Engineer: The target is an ABM domain-containing protein from Heyndrickxia.

Target sequence: MNLYITTGTYEFLIKILNKYKDEQMLLMQNAQNSLIIHETMKKSVFGSPRTYEVINGKGNFPEEGYSVFYNIPISDEGKPVFEYHLQNSSQLIQTASGIRAFRFLKPKKGDTYIILTIWENEKDFSKWKLTDSYKTIINTPTVSGPLSSNTIFNGSPYESHYTIAKDEKK

Starting minibinder: NLAFFEDRFRDLKERLERRARELGLRIRFRDDPEHPDRGFVYLSRNGLEVMWEIFSDQEDEAIANQFEIVAEYLLEQ

Modelled complex:
């Protein structure tokens, strides 16, 4: 299963969404930009997608919600340990109040993994962020094997937050 | 640290600037001061503007392909 991400201005992306109505696509936006995620076994239809393998996940993409992308640059040496951690962390997210879907995303090119979580609302994510489950998942992506600490990261982790946008005829 | 579009993508930026002029489009580039591994590209025509992100690990040809797709959209408006 692949997940493709493309960013762009809302009006441009809504035309793509309407062109590919049969595809599993989700449009999201924040103050900076808009994006589409596309989950499929097929090749991307985007011009310059960021391309990911879905290595674990649960839930269907909702029509409404609050999405959080946790972006984690990982060194080549750290990838096996980090992927093992992600594959064993689904229960910590799956049981969170208000969770609708999540995906652990391995980059096909580059070094940045994504933990994608989709919530009923922002408040549910904010509550989860205070839990030990959040700390275990987010901080444990920083836990090292024998070659520890700075050899795992190729950059600082960062979050991006989005609200799911409705596909409206206008 | 060097600016995203003055280091990693210097030649691509110049290529896209030339291509935009050929098509009658305006292009501009913006670094992300908080995330040096990404930047923003803005392409516009007649007051209509499309923006998208690019990342330092993307290939130049993939970014150029996205530019052409956005350019086609703008020219059809």
């Amino acid at each position: 299963m692949n997940l493709y991400i493309t960013t762009g201005t809302y009006e441009f992306l809504i035309k793509i969404l309407n062109k590919y109505k049969d595809e599993q696509m989700l449009l999201m936006q924040n103050a900076q930009n808009s994006l589409i995620i596309h989950e499929t076994m097929k090749k991307s239809v985007f011009g310059s997608p960021r391309t990911y393998e879905v290595i674990n996940g649960k839930g269907n993409f909702p029509e409404e919600g609050y999405s959080v992308f946790y972006n984690i640059p990982i060194s080549d040496e750290g990838k096996p340990v980090f992927e093992y951690h992600l594959q064993n962390s689904s229960q910590l997210i799956q049981t969170a109040s208000g969770i609708r879907a999540f995906r652990f995303l391995k980059p096909k090119k580059g070094d940045t993994y994504i933990i994608l979580t989709i919530w009923e609302n922002e408040k549910d994510f904010s509550k989860w962020k205070l839990t030990d489950s959040y700390k275990t998942i987010i901080n444990t992506p920083t836990v090292s094997g024998p070659l520890s600490s700075n050899t795992i990261f190729n950059g600082s982790p960062y979050e991006s937050h989005y609200t799911i946008a409705k596909d409206e005829k206008k | 640290n060097l600016a995203f579009f003055e280091d990693r993508f210097r030649d691509l930026k110049e290529r896209l600037e030339r291509r935009a002029r050929e098509l009658g489009l305006r292009i501009r580039f913006r670094d992300d001061p908080e995330h040096p591994d990404r930047g923003f590209v803005y392409l516009s025509r007649n007051g209509l503007e499309v923006m998208w992100e690019i990342f330092s690990d993307q290939e130049d040809e993939a970014i150029a392909n996205q530019f052409e797709i956005v350019a086609e959209y703008l020219l059809e408006q």

Analyst: Every structure and outcome here is a prediction, with no binding measurements behind it.

Engineer: The first trial puts leucine in place of Trp52, on the binder's third strand. What happens?

Analyst: It ranks far worse and is dropped. Trp52 only grazes the target's Thr7 and Gly8, yet leucine leaves no reliable binding arrangement. The contacts don't explain that; perhaps the large ring supports the binder's own fold.

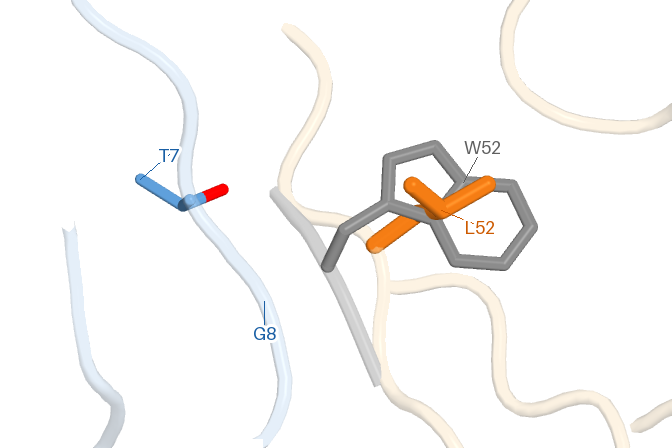
Leucine in place of Trp52, overlaid on the earlier pose near target Thr7 and Gly8, with the old side chain gray, the new orange and target residues blue. Throughout, dashed lines are the polar contacts of just the one model drawn; the text follows the consensus of the predictions, so the two can differ.

Engineer: What about lysine in place of Glu53 on that strand, with proline in place of Asp37 and alanine in place of Asp57 in loops?

Analyst: The combination ranks worse, so the starting design stays. Glu53 hydrogen-bonds to target Thr7 and Asn33, Asp57 pairs with target Arg50, and Asp37 has no steady contact. The variant's placement is uncertain, and no single mutation can be blamed.

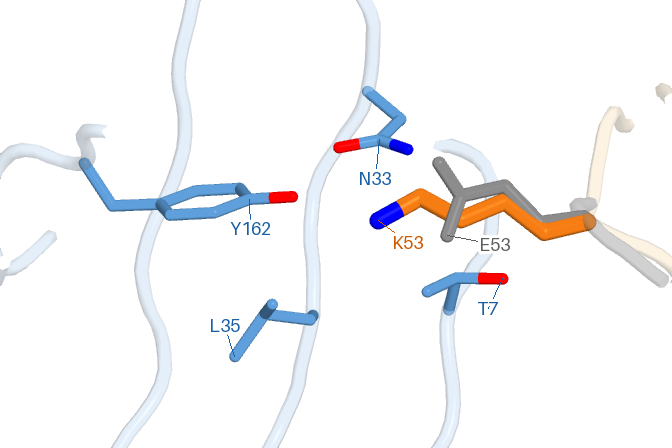
Lysine in place of Glu53, overlaid near target Thr7, Asn33, Leu35 and Tyr162.

Engineer: And arginine in place of His35, in a binder loop?

Analyst: That ranks better and becomes the current lead. Histidine rests against the target's Tyr158; arginine keeps that contact and adds a hydrogen bond, plausibly through its longer reach and polar tip.

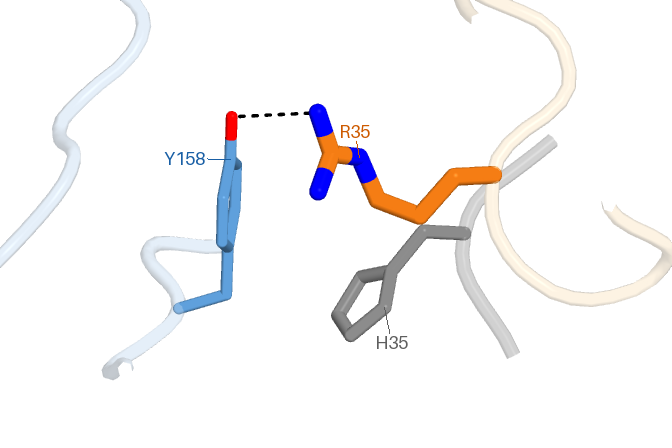
Arginine in place of His35, beside target Tyr158.

Engineer: Next come serine in place of Asp57 and, on the second helix, alanine in place of Val70 and methionine in place of Tyr73.

Analyst: Together they are predicted to be severely damaging. In the current lead, Val70 and Tyr73 cover target Phe12, Tyr73 also meets target Lys15, and Asp57 engages target Arg50 and Lys109. No dependable complex emerges, possibly because hydrophobic cover and a charge pair are disturbed together.

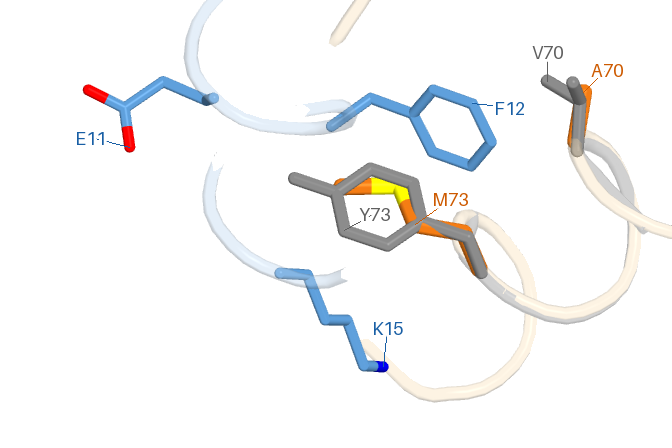
Methionine in place of Tyr73 and alanine in place of Val70, overlaid near target Glu11, Phe12 and Lys15.

Engineer: How does methionine in place of Arg35 fare?

Analyst: It ranks far worse, so arginine stays. Methionine cannot replace arginine's hydrogen bond to target Tyr158, though that alone hardly explains why the binder can no longer be placed with confidence.

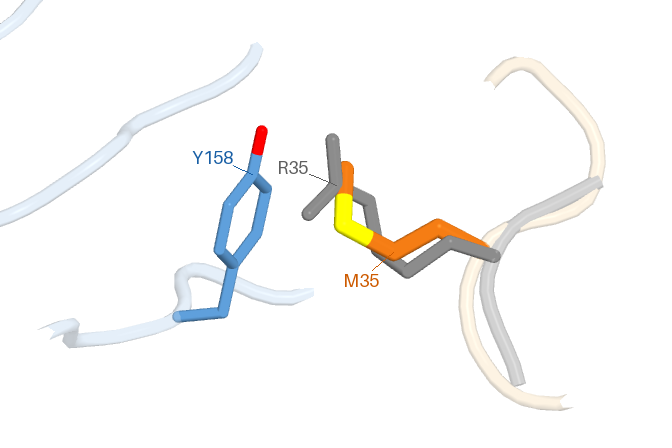
Methionine in place of Arg35, overlaid near target Tyr158.

Engineer: Suppose the third strand takes leucine in place of Val50, aspartate in place of Glu53 and glutamine in place of Phe55?

Analyst: This trial ranks far worse, with no trustworthy pose. The original residues lie against the target's Phe12, Thr7 and Arg50, respectively. The strand's fit may suffer, but the three effects can't be separated.

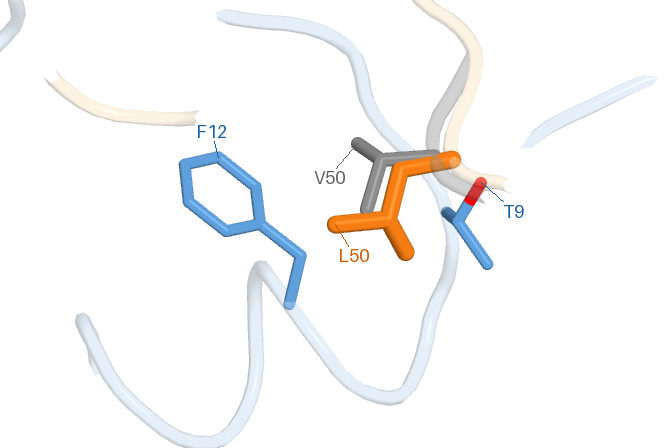
Leucine in place of Val50, overlaid near target Thr9 and Phe12.

Engineer: What does arginine in place of Asn65 do on the second helix?

Analyst: It is predicted to be advantageous and joins the current lead. Asparagine scarcely reaches target Gly47, whereas arginine lies against it and hydrogen-bonds to its backbone. Glycine leaves its backbone accessible, which probably suits a long donor.

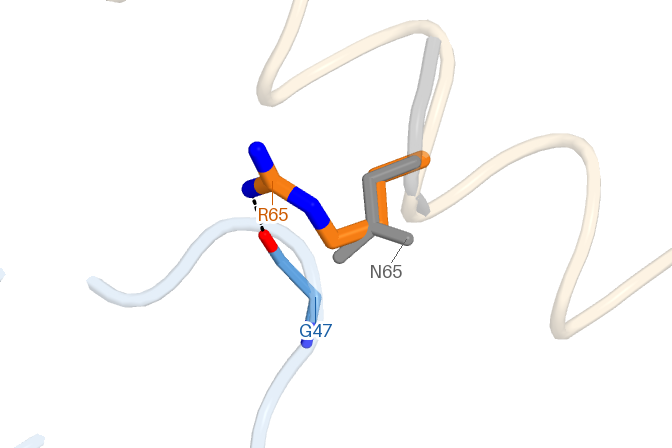
Arginine in place of Asn65, beside target Gly47.

Engineer: Now take tryptophan in place of Arg35, plus asparagine in place of Ala62 and tryptophan in place of Gln66 on that helix.

Analyst: The set ranks far worse and is discarded. Arg35 bonds to target Tyr158, Ala62 sits against target Ser48, and Gln66 bonds to the target backbone at Gly47 and Ser48. Added bulk may crowd that loop, but the variant's position is too uncertain to tell.

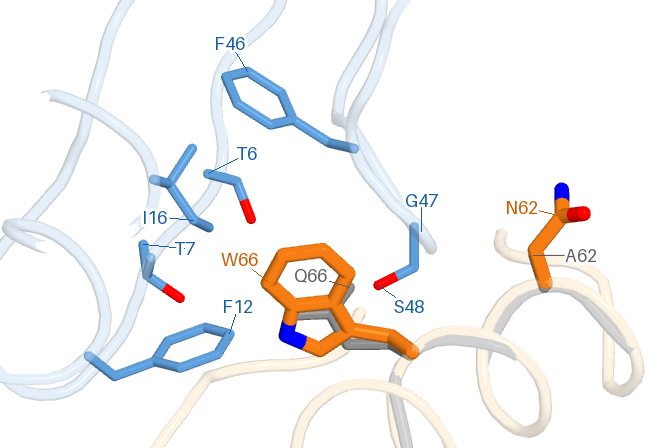
Tryptophan in place of Gln66 and asparagine in place of Ala62, overlaid near target Phe12, Gly47 and Ser48.

Engineer: And glutamine in place of Ala62, alone?

Analyst: It is predicted to be tolerated, ranking about level, and alanine stays. Close packing on target Ser48 gives way to glancing contact with Gly47, Ser48 and Pro49. Binder Glu49 gains a backbone hydrogen bond to target Thr9, which may compensate.

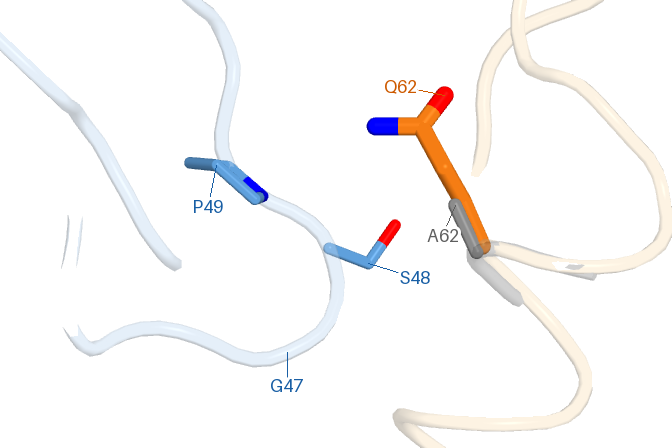
Glutamine in place of Ala62, near target Gly47, Ser48 and Pro49.

Engineer: What about histidine in place of Gln66?

Analyst: Histidine ranks worse. It contacts target Phe12, Gly47 and Ser48 but lacks glutamine's bonds to the loop backbone. Binder Gln58 gains a hydrogen bond to target Ser48, while Glu53 loses its bond to target Asn33 and Arg65 its packing on Gly47. The gains apparently don't repay the losses.

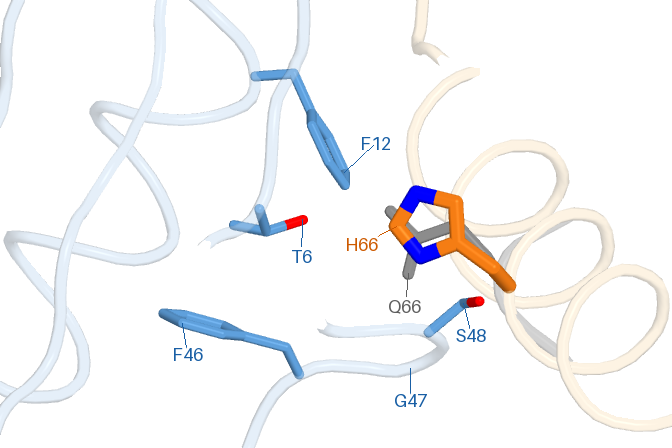
Histidine in place of Gln66, near target Phe12, Gly47 and Ser48.

Engineer: Back on the third strand, how does lysine in place of Met51 compare?

Analyst: It ranks better and is carried forward. Both backbone hydrogen bonds to target Thr9 persist, and packing on target Asn33 gives way to a bond with the backbone of target Gln32. Binder Glu49 also gains a backbone bond to Thr9. An amino tip seems to suit this polar patch.

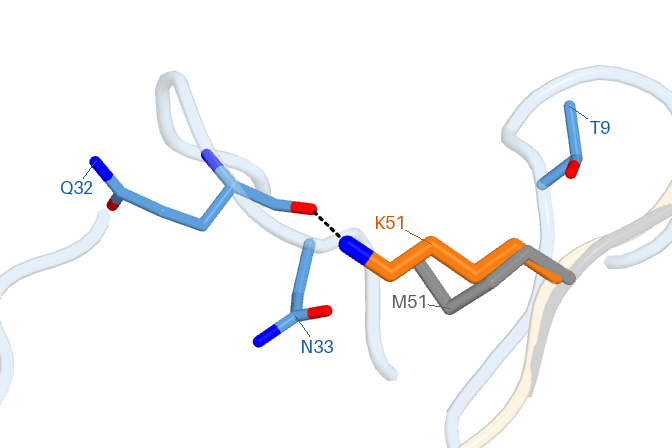
Lysine in place of Met51, near target Thr9, Gln32 and Asn33.

Engineer: Then isoleucine in place of Glu53 and valine in place of Ile54, with aspartate in place of Glu59 in the following loop?

Analyst: The trio is predicted to be advantageous, and all three enter the current lead. Ile53 keeps the backbone bond and packing with target Thr7, while position 54 still has no steady contact. Asp59 forms a salt bridge with target Lys109, which Glu59 only brushes in the preceding lead. Isoleucine's preference for strands may help, but no mutation is isolated.

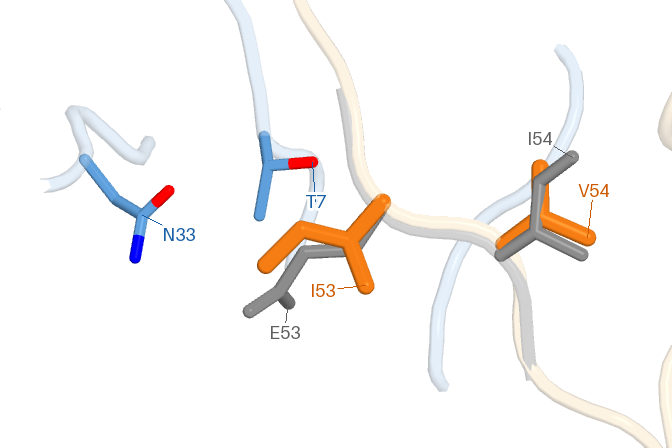
Isoleucine in place of Glu53 and valine in place of Ile54, near target Thr7 and Asn33.

Engineer: What if histidine returns in place of Arg35?

Analyst: The ranking is essentially unchanged, and arginine is kept. Histidine still leans on target Tyr158 without the hydrogen bond, so that bond looks dispensable in this background, despite arginine's earlier gain.

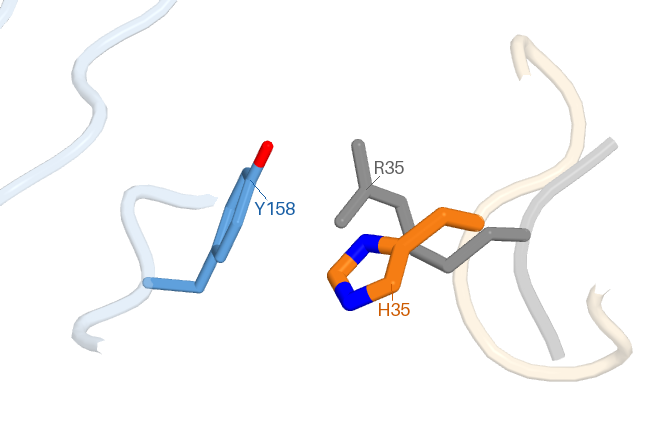
Histidine in place of Arg35, beside target Tyr158.

Engineer: And alanine in place of Phe55?

Analyst: That is predicted to be highly damaging, leaving no credible complex. The ring lies against target Arg50, and aromatic faces pair well with arginine's flat, charged group. A methyl group presumably offers too little surface.

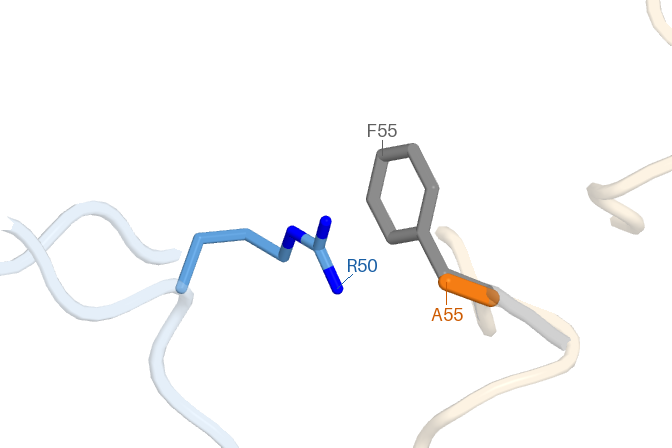
Alanine in place of Phe55, overlaid near target Arg50.

Engineer: How about arginine in place of Ile53?

Analyst: Arginine ranks far worse. Isoleucine fits against target Thr7, whereas the variant has no clear docking position. A long, positive side chain may be unsuitable here, consistent with the earlier combination containing lysine.

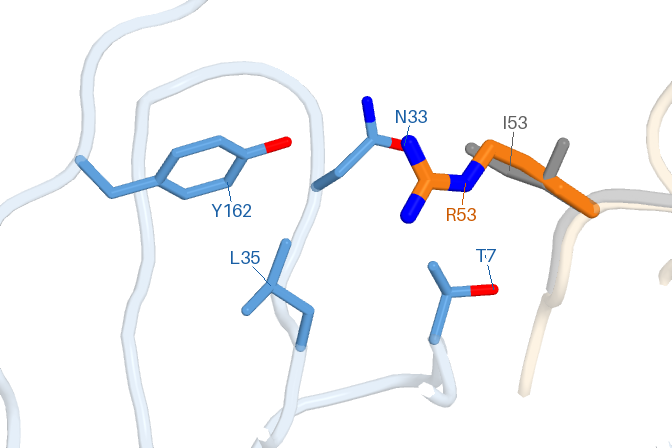
Arginine in place of Ile53, overlaid near target Thr7, Asn33, Leu35 and Tyr162.

Engineer: Consider tryptophan in place of Arg35, glutamine in place of Asp59 and, on the second helix, glutamine in place of Ile63.

Analyst: They rank worse than the current lead. Trp35 touches target Tyr158 without bonding, and Gln59 gives up the salt bridge to target Lys109. Binder Glu49 and Asp57 lose backbone bonds to target Thr9 and Lys109. Gln63 goes beyond isoleucine's faint contact to hydrogen-bond with target Ser48, but that seems insufficient.

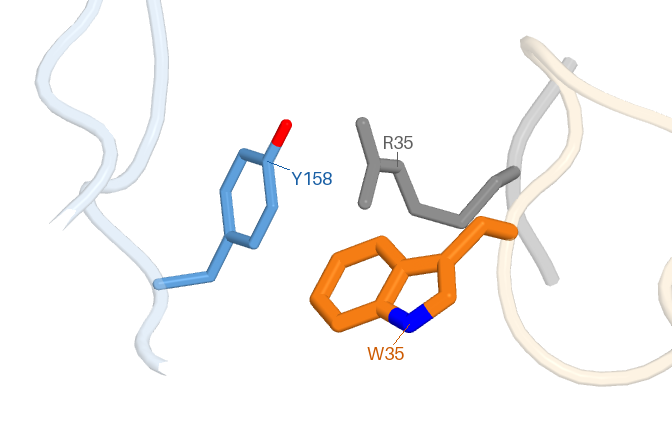
Tryptophan in place of Arg35, beside target Tyr158.

Engineer: What comes of alanine in place of Leu25, in a binder loop?

Analyst: It is predicted to be tolerated, with no real gain, and isn't adopted. Neither residue steadily contacts the target. The bridge from binder Asp59 to target Lys109 disappears, suggesting it isn't essential.

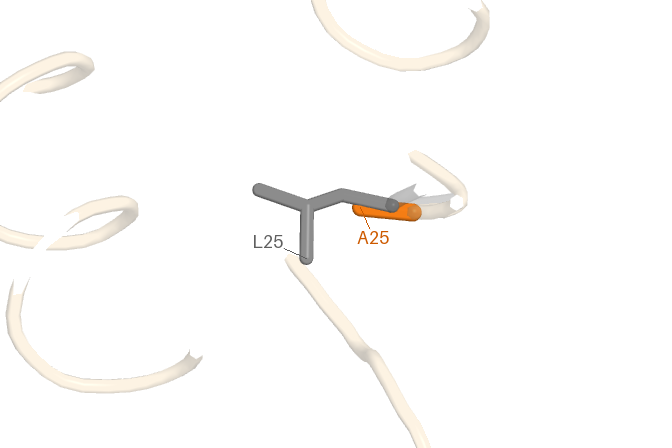
Alanine in place of Leu25, with no target residue close enough to draw.

Engineer: Which design is best overall?

Analyst: The one carrying Arg35, Lys51, Ile53, Val54, Asp59 and Arg65. It ranks far better than the start, with a confidently predicted interface.

Its sequence: NLAFFEDRFRDLKERLERRARELGLRIRFRDDPERPDRGFVYLSRNGLEVKWIVFSDQDDEAIARQFEIVAEYLLEQ

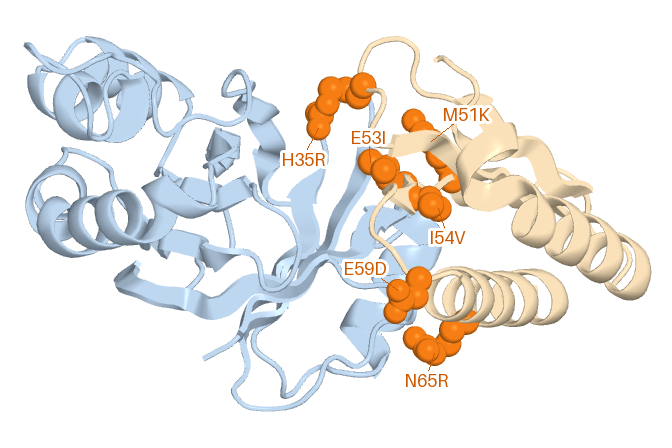
The final complex, with the target pale blue, the binder pale orange and side chains that differ from the start as orange spheres.

Engineer: So what does this target want from a binder?

Analyst: The predictions favor a strand whose backbone bonds to target Thr7 and Thr9. On it, Lys51 offers a polar tip to target Gln32 and Asn33, branched Ile53 meets Thr7, and aromatic Phe55 covers target Arg50. The binder's Val50, Ile69, Val70 and Tyr73 supply hydrophobic surface around target Phe12.

The target's Gly47 and Ser48 backbone suits hydrogen-bond donors such as binder Arg65 and Gln66. Arginine or histidine at binder position 35 serves target Tyr158. Acidic binder residues at 57 and 59 complement target Arg50 and Lys109, though their individual value is unproven.

In the binder, the predictions argue against leucine at 52, alanine at 55, arginine at 53, methionine at 35 and histidine at 66. Trimming the side chains around target Phe12 also looks risky, although that evidence comes from combined mutations.